The target is a bacterial protein containing a PTS EIIB type-5 domain. Its binding site is a largely nonpolar helical patch flanked by loops, and the binder is an 80-residue helical miniprotein that meets it mainly with helices 1 and 2.

Target sequence: MADLATPPEHEATPQEEHPMSDYKSVTISKGRGGWGGPLVITPTADKPLIYSVTGGGIHPVAARIAELTGGQAFDGFKSSAPFDKIAVAVIDCGGTARVGVYPMKKVMTVDVHATSPAGPLASFIKEEIFVSGVGVNDVVEK

Starting binder: GKRKERLLKRAIKLFLELMEKIMNKEETTEEDIEIINEAYDYLEYALEVYEEYANGNDEIVIKALEKAIKFFEKELKKYQ

Predicted structure:
Amino acid sequence: MADLATPPEHEATPQEEHPMSDYKSVTISKGRGGWGGPLVITPTADKPLIYSVTGGGIHPVAARIAELTGGQAFDGFKSSAPFDKIAVAVIDCGGTARVGVYPMKKVMTVDVHATSPAGPLASFIKEEIFVSGVGVNDVVEK
Amino acid sequence: GKRKERLLKRAIKLFLELMEKIMNKEETTEEDIEIINEAYDYLEYALEVYEEYANGNDEIVIKALEKAIKFFEKELKKYQ
């Protein structure tokens, strides 16, 4: 195989950031001290984003989800995108506002922080939409 | 009582409206990000005192909620 079948097109992406063909699923289970889930996450062309809002760039959990699913890792601390484009939000927060707002908007939510539903928004935080205490090894190919 | 609950619902509604306006922009500015973070801070504090003083002094809760609402209303004007 003297020549690769796929020449490197270095400048291409991100213009090809919505591949219609190859999204895969992950199952995300709660970690130690966590709550909720498991969640099954499959990005789509309409909801491609793995929305990392943990601070300090793309969190390793968000990067792992993006790697396994083909979803687009997005730094939600440096920019923003519509809720309806988010396949899953990845937060690292025990505070009730950030924990509750994504479930309120029907956005699948992964919290690195080991927390459970509490406070005025608790009724929106359901185990089918929220999972917490999540580390990289809790993200598994389906 | 009922006033706390009404203000809570209003604060949440306005917060979500503000977030929708900002997050639906084609290009997010540094000011937009600062507003998002401040909005979360206001809502977080209001929710914390709402729960902490659920059976106590309503005045602290009402003040926190009114302050959050005022901030959200002011910032929403920027996105009309």
């Amino acid at each position: 195989m003297a020549d690769l079948a796929t020449p490197p097109e270095h400048e291409a992406t991100p213009q090809e950031e919505h591949p219609m063909s190859d999204y895969k699923s992950v199952t995300i289970s709660k970690g130690r001290g966590g709550w909720g889930g498991p969640l099954v996450i499959t990005p789509t062309a309409d909801k491609p984003l793995i929305y990392s809002v943990t601070g300090g760039g793309i969190h390793p959990v968000a990067a792992r989800i993006a790697e396994l699913t083909g979803g687009q890792a997005f730094d939600g601390f440096k920019s923003s995108a519509p809720f309806d484009k988010i396949a899953v939000a990845v937060i690292d927060c025990g505070g009730t506002a950030r924990v509750g707002v994504y479930p309120m908007k029907k956005v699948m939510t992964v919290d690195v922080h080991a927390t459970s539903p509490a406070g005025p928004l608790a009724s929106f935080i359901k185990e089918e939409i929220f999972v917490s205490g999540v580390g990289v090894n809790d993200v598994v190919e389906k | 009582g009922k006033r706390k609950e009404r203000l809570l619902k209003r604060a949440i509604k306005l917060f979500l409206e503000l977030m929708e306006k900002i997050m639906n922009k084609e290009e997010t500015t540094e000011e937009d990000i600062e507003i998002i973070n401040e909005a979360y801070d206001y809502l977080e504090y209001a929710l914390e005192v709402y729960e902490e003083y659920a059976n106590g002094n309503d005045e602290i809760v009402i003040k926190a909620l009114e302050k959050a609402i005022k901030f959200f209303e002011k910032e929403l004007k920027k996105y009309q």

All structures here are computed, and each gain or loss in binding comes from how a structure prediction model rates the interface, with nothing measured. Substitutions are always in the binder. Each variant is built on and compared with the current lead, the best design up to that point.

## Variant 1

Q: Thr28, in the loop after helix 1, hydrogen-bonds to target Ser79 and Ser80. On helix 2, Tyr40 lies against target Ala97, Arg98 and Val101, and Glu44 hydrogen-bonds to the backbone of target Thr96 and Ala97. What does Thr28Pro + Tyr40Leu + Glu44Asn do?

A: The variant ranks far worse and cannot be placed reliably on the target. Losing a hydroxyl, an aromatic ring and a charge may remove several anchors at once.

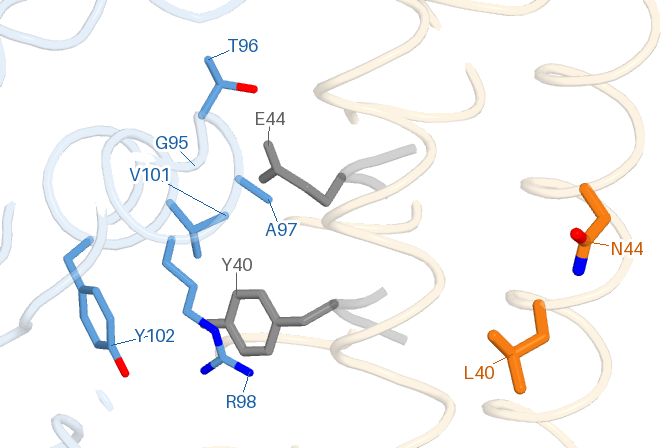
Glu44Asn and Tyr40Leu are overlaid on the earlier pose, with old side chains gray, new ones orange and target residues, including Thr96, Ala97 and Arg98, blue. The close-ups each come from a single predicted structure, whose polar contacts are dashed; the discussion ignores those that don't recur across predictions.

## Variant 2

Q: On helix 1, Ile12 touches target Met104 and Leu121, and Phe15 touches target Val101. Leu47 on helix 2 sits among target Thr96, Ala97, Pro120 and Leu121. How does Ile12Thr + Phe15Trp + Leu47Arg fare?

A: The modelled interface deteriorates sharply, leaving no dependable pose. A charged arginine and a polar threonine probably suit this greasy surface poorly, and tryptophan may crowd it.

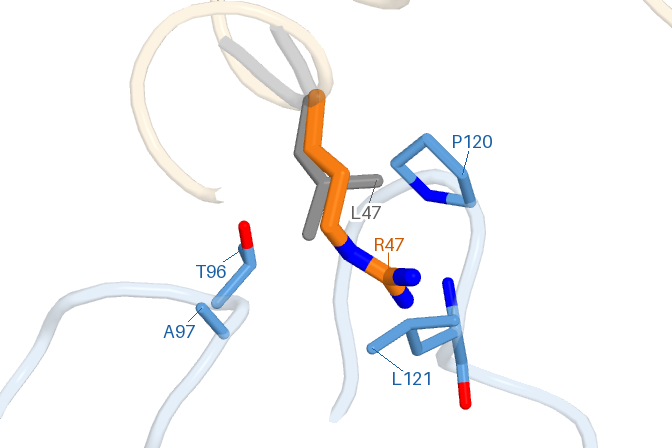
Leu47Arg is overlaid on the earlier pose beside target Thr96, Ala97, Pro120 and Leu121.

## Variant 3

Q: Tyr40 covers target Ala97, Arg98 and Val101, while Val61 on helix 3 makes no lasting contact. What follows from Tyr40Ile + Val61Ile?

A: It ranks far worse, and its placement is uncertain. Since only position 40 sits at the interface, the likelier cause is that isoleucine cannot replace the broad face of a ring.

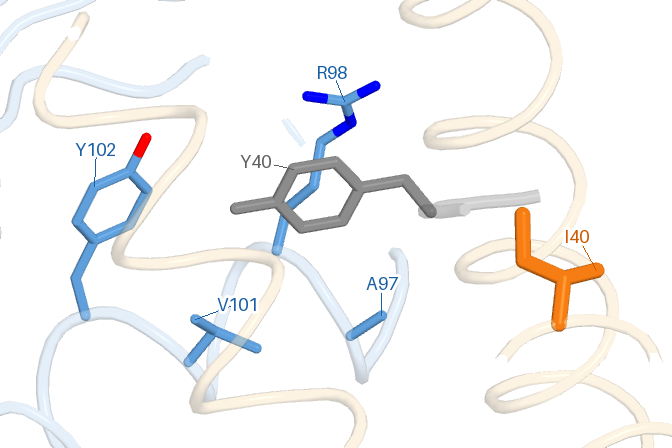
Tyr40Ile is shown on the earlier pose with target Ala97, Arg98, Val101 and Tyr102.

## Variant 4

Q: Met19 and Met23 on helix 1 both touch target Phe83, and Met23 also reaches target Tyr51, Ser80 and Ala81. Ile36 on helix 2 grazes target Ser80. What happens with Met19Tyr + Met23Phe + Ile36Met?

A: The modelled interface deteriorates greatly, and no convincing complex emerges. Rigid rings may fail to fit where flexible methionines bend around the target's surface.

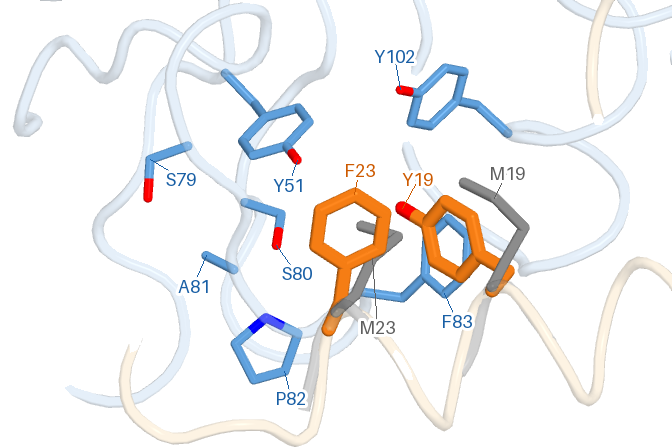
Met23Phe and Met19Tyr appear on the earlier pose near target Tyr51, Ala81 and Phe83.

## Variant 5

Q: Ile12 rests on target Met104 and Leu121, and Phe15 on target Val101. How does Ile12Leu + Phe15Leu, which keeps both positions hydrophobic, compare?

A: It ranks far worse. Leu12 keeps the same partners, but Leu15 hardly reaches target Val101, and binder Leu47 leaves target Thr96. Binder Met19 now meets that valine, and backbone hydrogen bonds form to target Ser80, apparently without compensating. The missing ring is a plausible cause, though altered branching at position 12 may contribute.

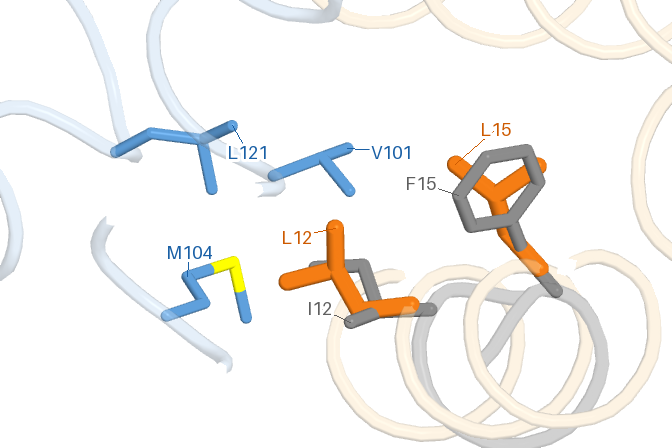
Ile12Leu and Phe15Leu are shown with target Val101, Met104 and Leu121.

## Variant 6

Q: On helix 2, Tyr40 contacts target Ala97, Arg98 and Val101, and Tyr50 contacts target Pro120. What does Tyr40Trp + Tyr50Trp do?

A: The modelled interface improves, and this variant replaces the starting design as the current lead. Trp40 keeps the old partners and adds target Tyr102. Trp50 stays on target Pro120, now joined by binder Leu8. The larger rings probably cover more nonpolar surface, outweighing some packing lost by binder Met19, Met23 and Thr28, but neither tryptophan can be credited alone.

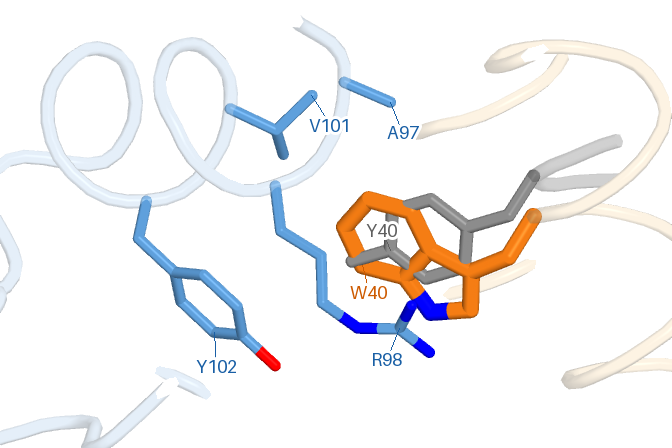
Tyr40Trp is shown with target Ala97, Arg98, Val101 and Tyr102.

## Variant 7

Q: Ile22 on helix 1 brushes target Ser80, and Leu43 on helix 2 leans on target Ala97. Where does Ile22Thr + Leu43Met rank?

A: It ranks worse. Thr22 has no regular partner, and Met43 only skims target Ala97. Despite some new contacts elsewhere, binder Phe15 and Leu16 lose packing on the target helix, and binder Glu20 loses its salt bridge to target Lys105. This suggests that helix 1 sits less snugly.

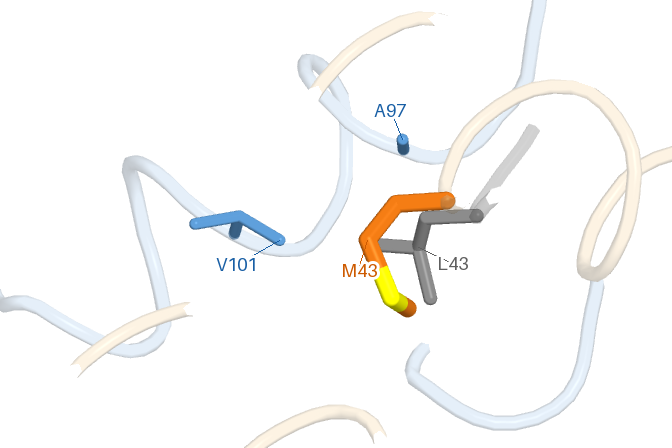
Leu43Met appears beside target Ala97 and Val101.

## Variant 8

Q: Leu16 on helix 1 lies against target Met104 and Lys105, while Glu51 on helix 2 hydrogen-bonds to the backbone of target Gly119. What comes of Leu16Met + Glu51Asp?

A: The modelled interface deteriorates. Met16 adds a contact with target Phe83, but Asp51 loses the hydrogen bond. Aspartate is one carbon shorter than glutamate and probably falls short of the target backbone.

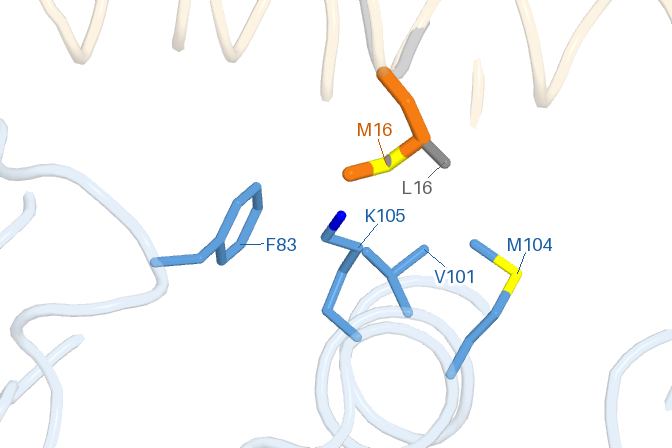
Leu16Met is drawn with target Phe83, Val101, Met104 and Lys105.

## Variant 9

Q: Trp40 spans target Ala97, Arg98, Val101 and Tyr102, and Trp50 rests on target Pro120. How does Trp40Gln + Trp50Tyr fare?

A: This pair ranks worse. Gln40 hydrogen-bonds to target Arg98 but gives up the other partners. Tyr50 still meets target Pro120, though binder Leu8 no longer does. A polar bond seems a poor exchange for broad aromatic packing.

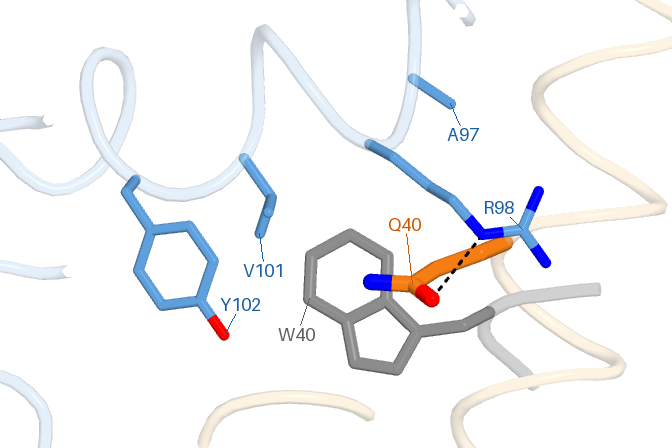
Trp40Gln is shown with target Ala97, Arg98, Val101 and Tyr102.

## Variant 10

Q: In the current lead, Thr28 lightly touches target Ser79 and Ser80, and Ile33 on helix 2 sits against target Lys78 and Ser79. What is the effect of Thr28Leu + Ile33Tyr?

A: The modelled interface deteriorates severely, with no reliable pose to inspect. Both side chains grow, so they may crowd this target loop, and leucine has no hydroxyl to offer the serines.

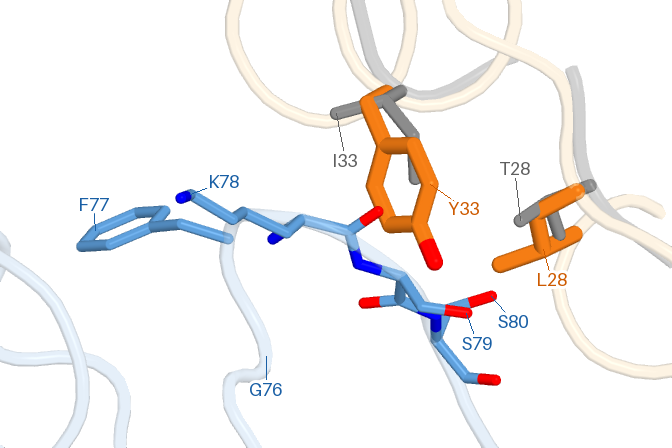
Ile33Tyr and Thr28Leu are overlaid on the earlier pose near target Lys78, Ser79 and Ser80.

## Variant 11

Q: At opposite ends of helix 1, Leu8 touches target Pro120 and Asn24 touches target Pro82. Glu51 bonds to the backbone of target Gly119. What happens with Leu8Phe + Asn24Tyr + Glu51Leu?

A: The variant ranks far worse, and its position on the target is unresolved. Leucine's side chain cannot make the glutamate's hydrogen bond, although the added rings could also be responsible.

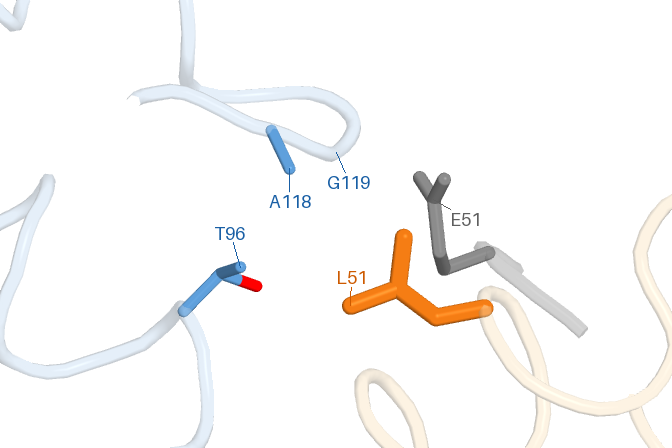
Glu51Leu appears with target Thr96, Ala118 and Gly119.

## Variant 12

Q: Leu16 contacts target Met104 and Lys105, Leu43 contacts target Ala97, and Glu27 in the binder's loop has no consistent partner. How does Leu16Ile + Glu27Gly + Leu43Phe compare?

A: It ranks better and becomes the current lead. Ile16 keeps the same partners, while Phe43 reaches target Val101 and Leu121 as well as Ala97. Gly27 stays uninvolved, but neighbouring Thr28 gains a hydrogen bond to target Ser80. The ring plausibly fills a hydrophobic gap and glycine may relax the loop, though their contributions cannot be separated.

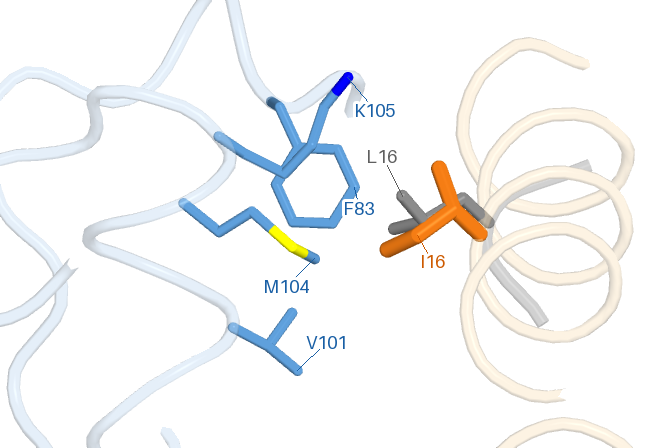
Leu16Ile is drawn with target Phe83, Val101, Met104 and Lys105.

## Variant 13

Q: Glu44 now touches target Ala97 and forms a salt bridge with target Arg98, while Thr29 in the loop makes no lasting contact. What does Thr29Ser + Glu44Asp do?

A: The ranking is essentially unchanged, so the current lead stays. Asp44 trades the salt bridge for hydrogen bonds to the backbone of target Thr96 and Ala97. Elsewhere in the binder, Leu47 gains packing, Phe43 loses some, and Glu51 loses its hydrogen bond. The gains and losses appear to cancel.

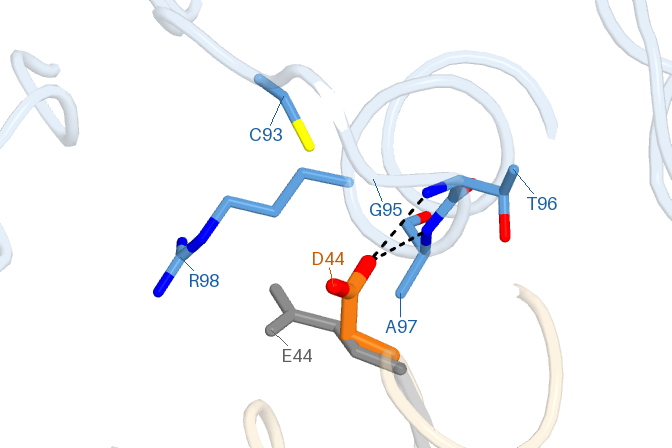
Glu44Asp is shown beside target Gly95, Thr96, Ala97 and Arg98.

## Variant 14

Q: On helix 1, Glu20 touches target Phe83 and pairs with target Lys105, while Met23 lies along the target from Ser80 to Phe83. Where does Glu20Asp + Met23Lys rank?

A: Far worse, and without a trustworthy pose. The shorter acid may miss its salt bridge, while lysine brings a charge to a mostly nonpolar contact.

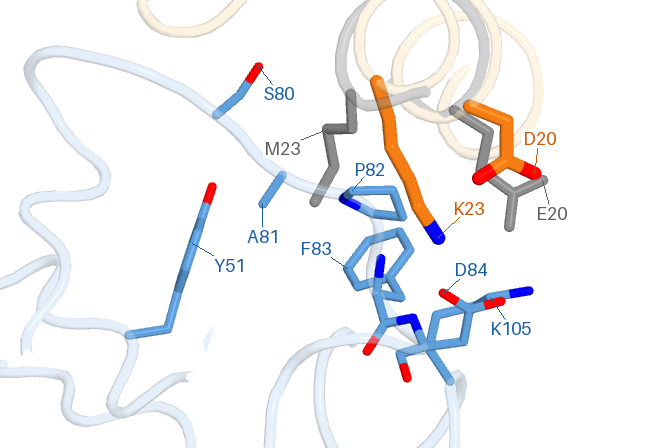
Met23Lys and Glu20Asp appear on the earlier pose near target Pro82, Phe83 and Lys105.

## Variant 15

Q: Thr28 hydrogen-bonds to target Ser79 and Ser80, and Leu47 sits among target Ala97, Pro120 and Leu121. What follows from Thr28Arg + Leu47Trp?

A: The modelled interface deteriorates steeply, and the binder has no clear placement. Tryptophan may be too bulky for leucine's space, and arginine too long to reproduce threonine's close bonds.

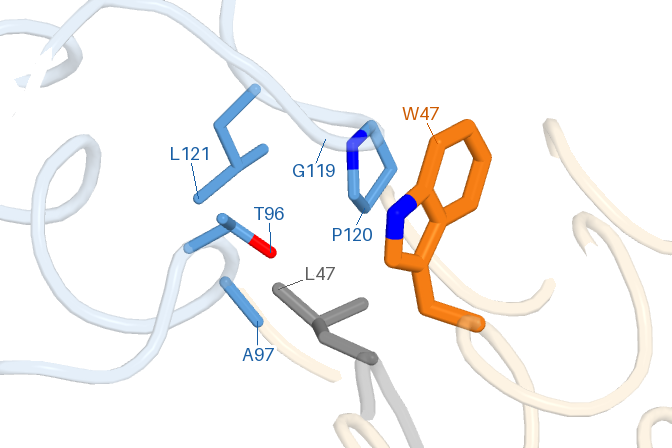
Leu47Trp is drawn with target Ala97, Pro120 and Leu121.

## Variant 16

Q: Neither Met19 on helix 1 nor Ile60 on helix 3 consistently touches the target in the current lead. What is the effect of Met19Ile + Ile60Lys?

A: The modelled interface improves, and both substitutions pass into the current lead. Ile19 settles against target Phe83, and binder Glu51 adds contact with target Thr96, although binder Thr28 loses its bond to target Ser80. Isoleucine may give the target's ring a firmer surface than flexible methionine does. Lys60 has no steady partner, so any contribution is probably indirect.

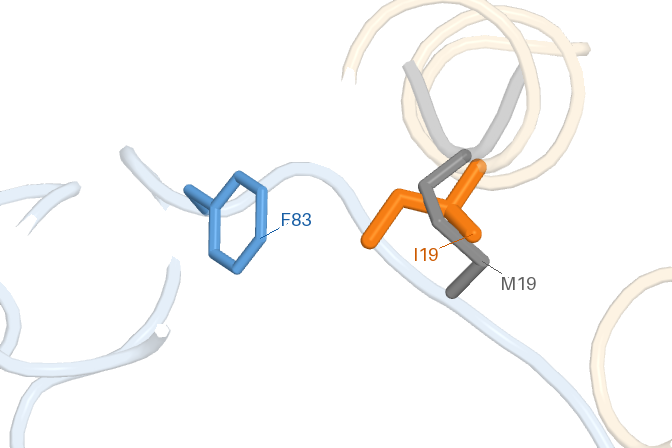
Met19Ile is shown beside target Phe83, with the earlier binder overlaid on the variant's pose.

## Variant 17

Q: Thr29 and Glu30 sit where the binder's loop enters helix 2, neither in regular contact with the target. How does Thr29Ile + Glu30Asn fare?

A: It ranks far worse and yields no dependable complex. Target contacts do not explain this. Threonine and glutamate often stabilise the start of a helix, so the binder's own shape may suffer.

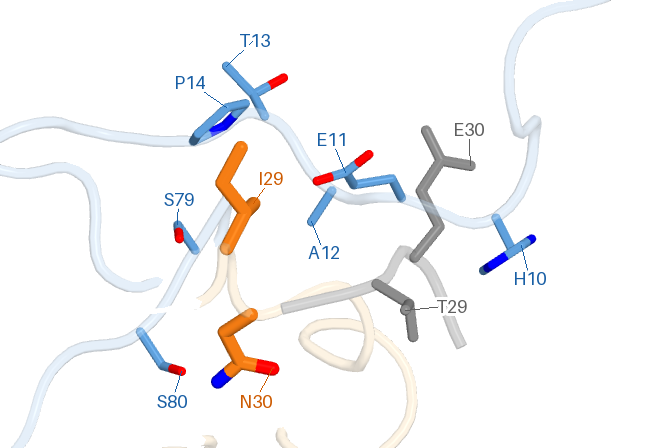
Glu30Asn and Thr29Ile are overlaid on the earlier pose with target His10 to Pro14, Ser79 and Ser80.

## Variant 18

Q: Met23 lies against target Ala81, Pro82 and Phe83, and Leu47 against target Ala97 and Pro120. What comes of Met23His + Leu47Gln?

A: The modelled interface deteriorates heavily, leaving the pose in doubt. More polar side chains probably undermine hydrophobic packing at both ends of the site.

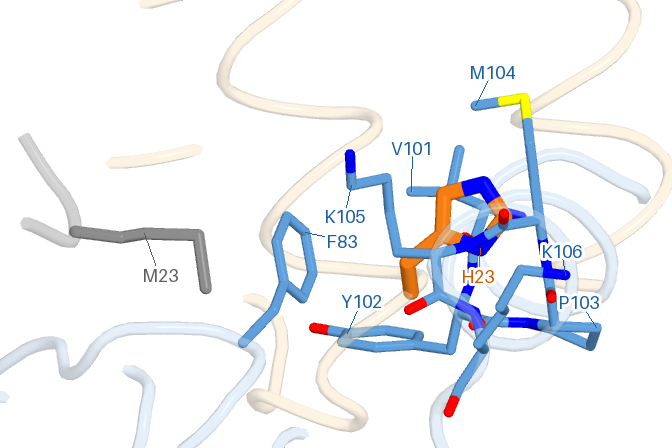
Met23His appears on the earlier pose with target Phe83 and Val101 to Lys106.

## Variant 19

Q: Asn24 grazes target Pro82, and Thr28 now only brushes target Ser80. What does Asn24Gly + Thr28Ser do?

A: The variant ranks worse and is dropped. Gly24 still grazes target Pro82, while Ser28 hydrogen-bonds to target Ser80 and, backbone to backbone, to target Ala12. These contacts do not account for the decline; glycine may loosen the end of helix 1.

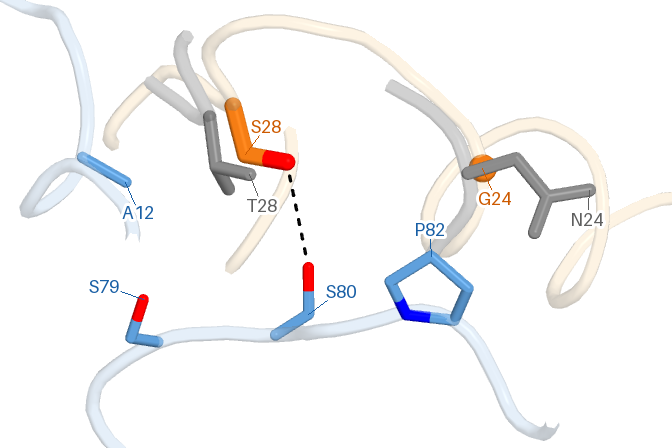
Thr28Ser and Asn24Gly are shown with target Ala12, Ser79, Ser80 and Pro82.

## The final design

The best design overall is variant 16, which ranks far better than the start and has a confidently predicted interface. It carries Leu16Ile + Met19Ile + Glu27Gly + Tyr40Trp + Leu43Phe + Tyr50Trp + Ile60Lys.

Final sequence: GKRKERLLKRAIKLFIELIEKIMNKEGTTEEDIEIINEAWDYFEYALEVWEEYANGNDEKVIKALEKAIKFFEKELKKYQ

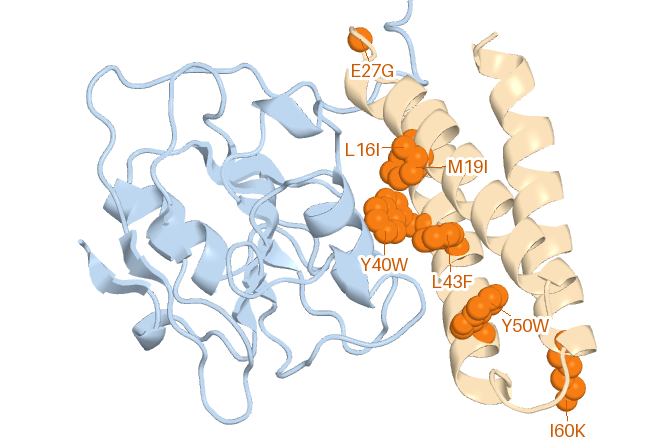
The whole final complex shows the target in pale blue and the binder in pale orange, with side chains that differ from the start as orange spheres.

## What this target wants

Every variant combines substitutions, so preferences at single positions are inferences. The predictions favor an aromatic centre, with binder Phe15, Trp40 and Phe43 gathered around target Val101 and the latter two also covering target Ala97. Medium-sized hydrophobic side chains surround it: Ile12 and Ile16 at target Met104, Ile19 and Met23 at target Phe83, and Ile33 at target Lys78 and Ser79. Binder Leu8, Leu47 and Trp50 meet target Pro120.

At the edges, the predictions favor glutamates long enough to reach their partners: Glu20 for target Lys105 and Glu51 for the backbone of target Gly119. Binder position 44, near target Arg98, appears to accept either acid.

They weigh against removing the rings at binder positions 15 and 40, placing polar or bulky aromatic residues at 23 and 47, and shortening the acids at 20 and 51. They also favor keeping binder Thr28 and a small hydroxyl-bearing residue at position 29, even though this loop has little contact with the target in the final model.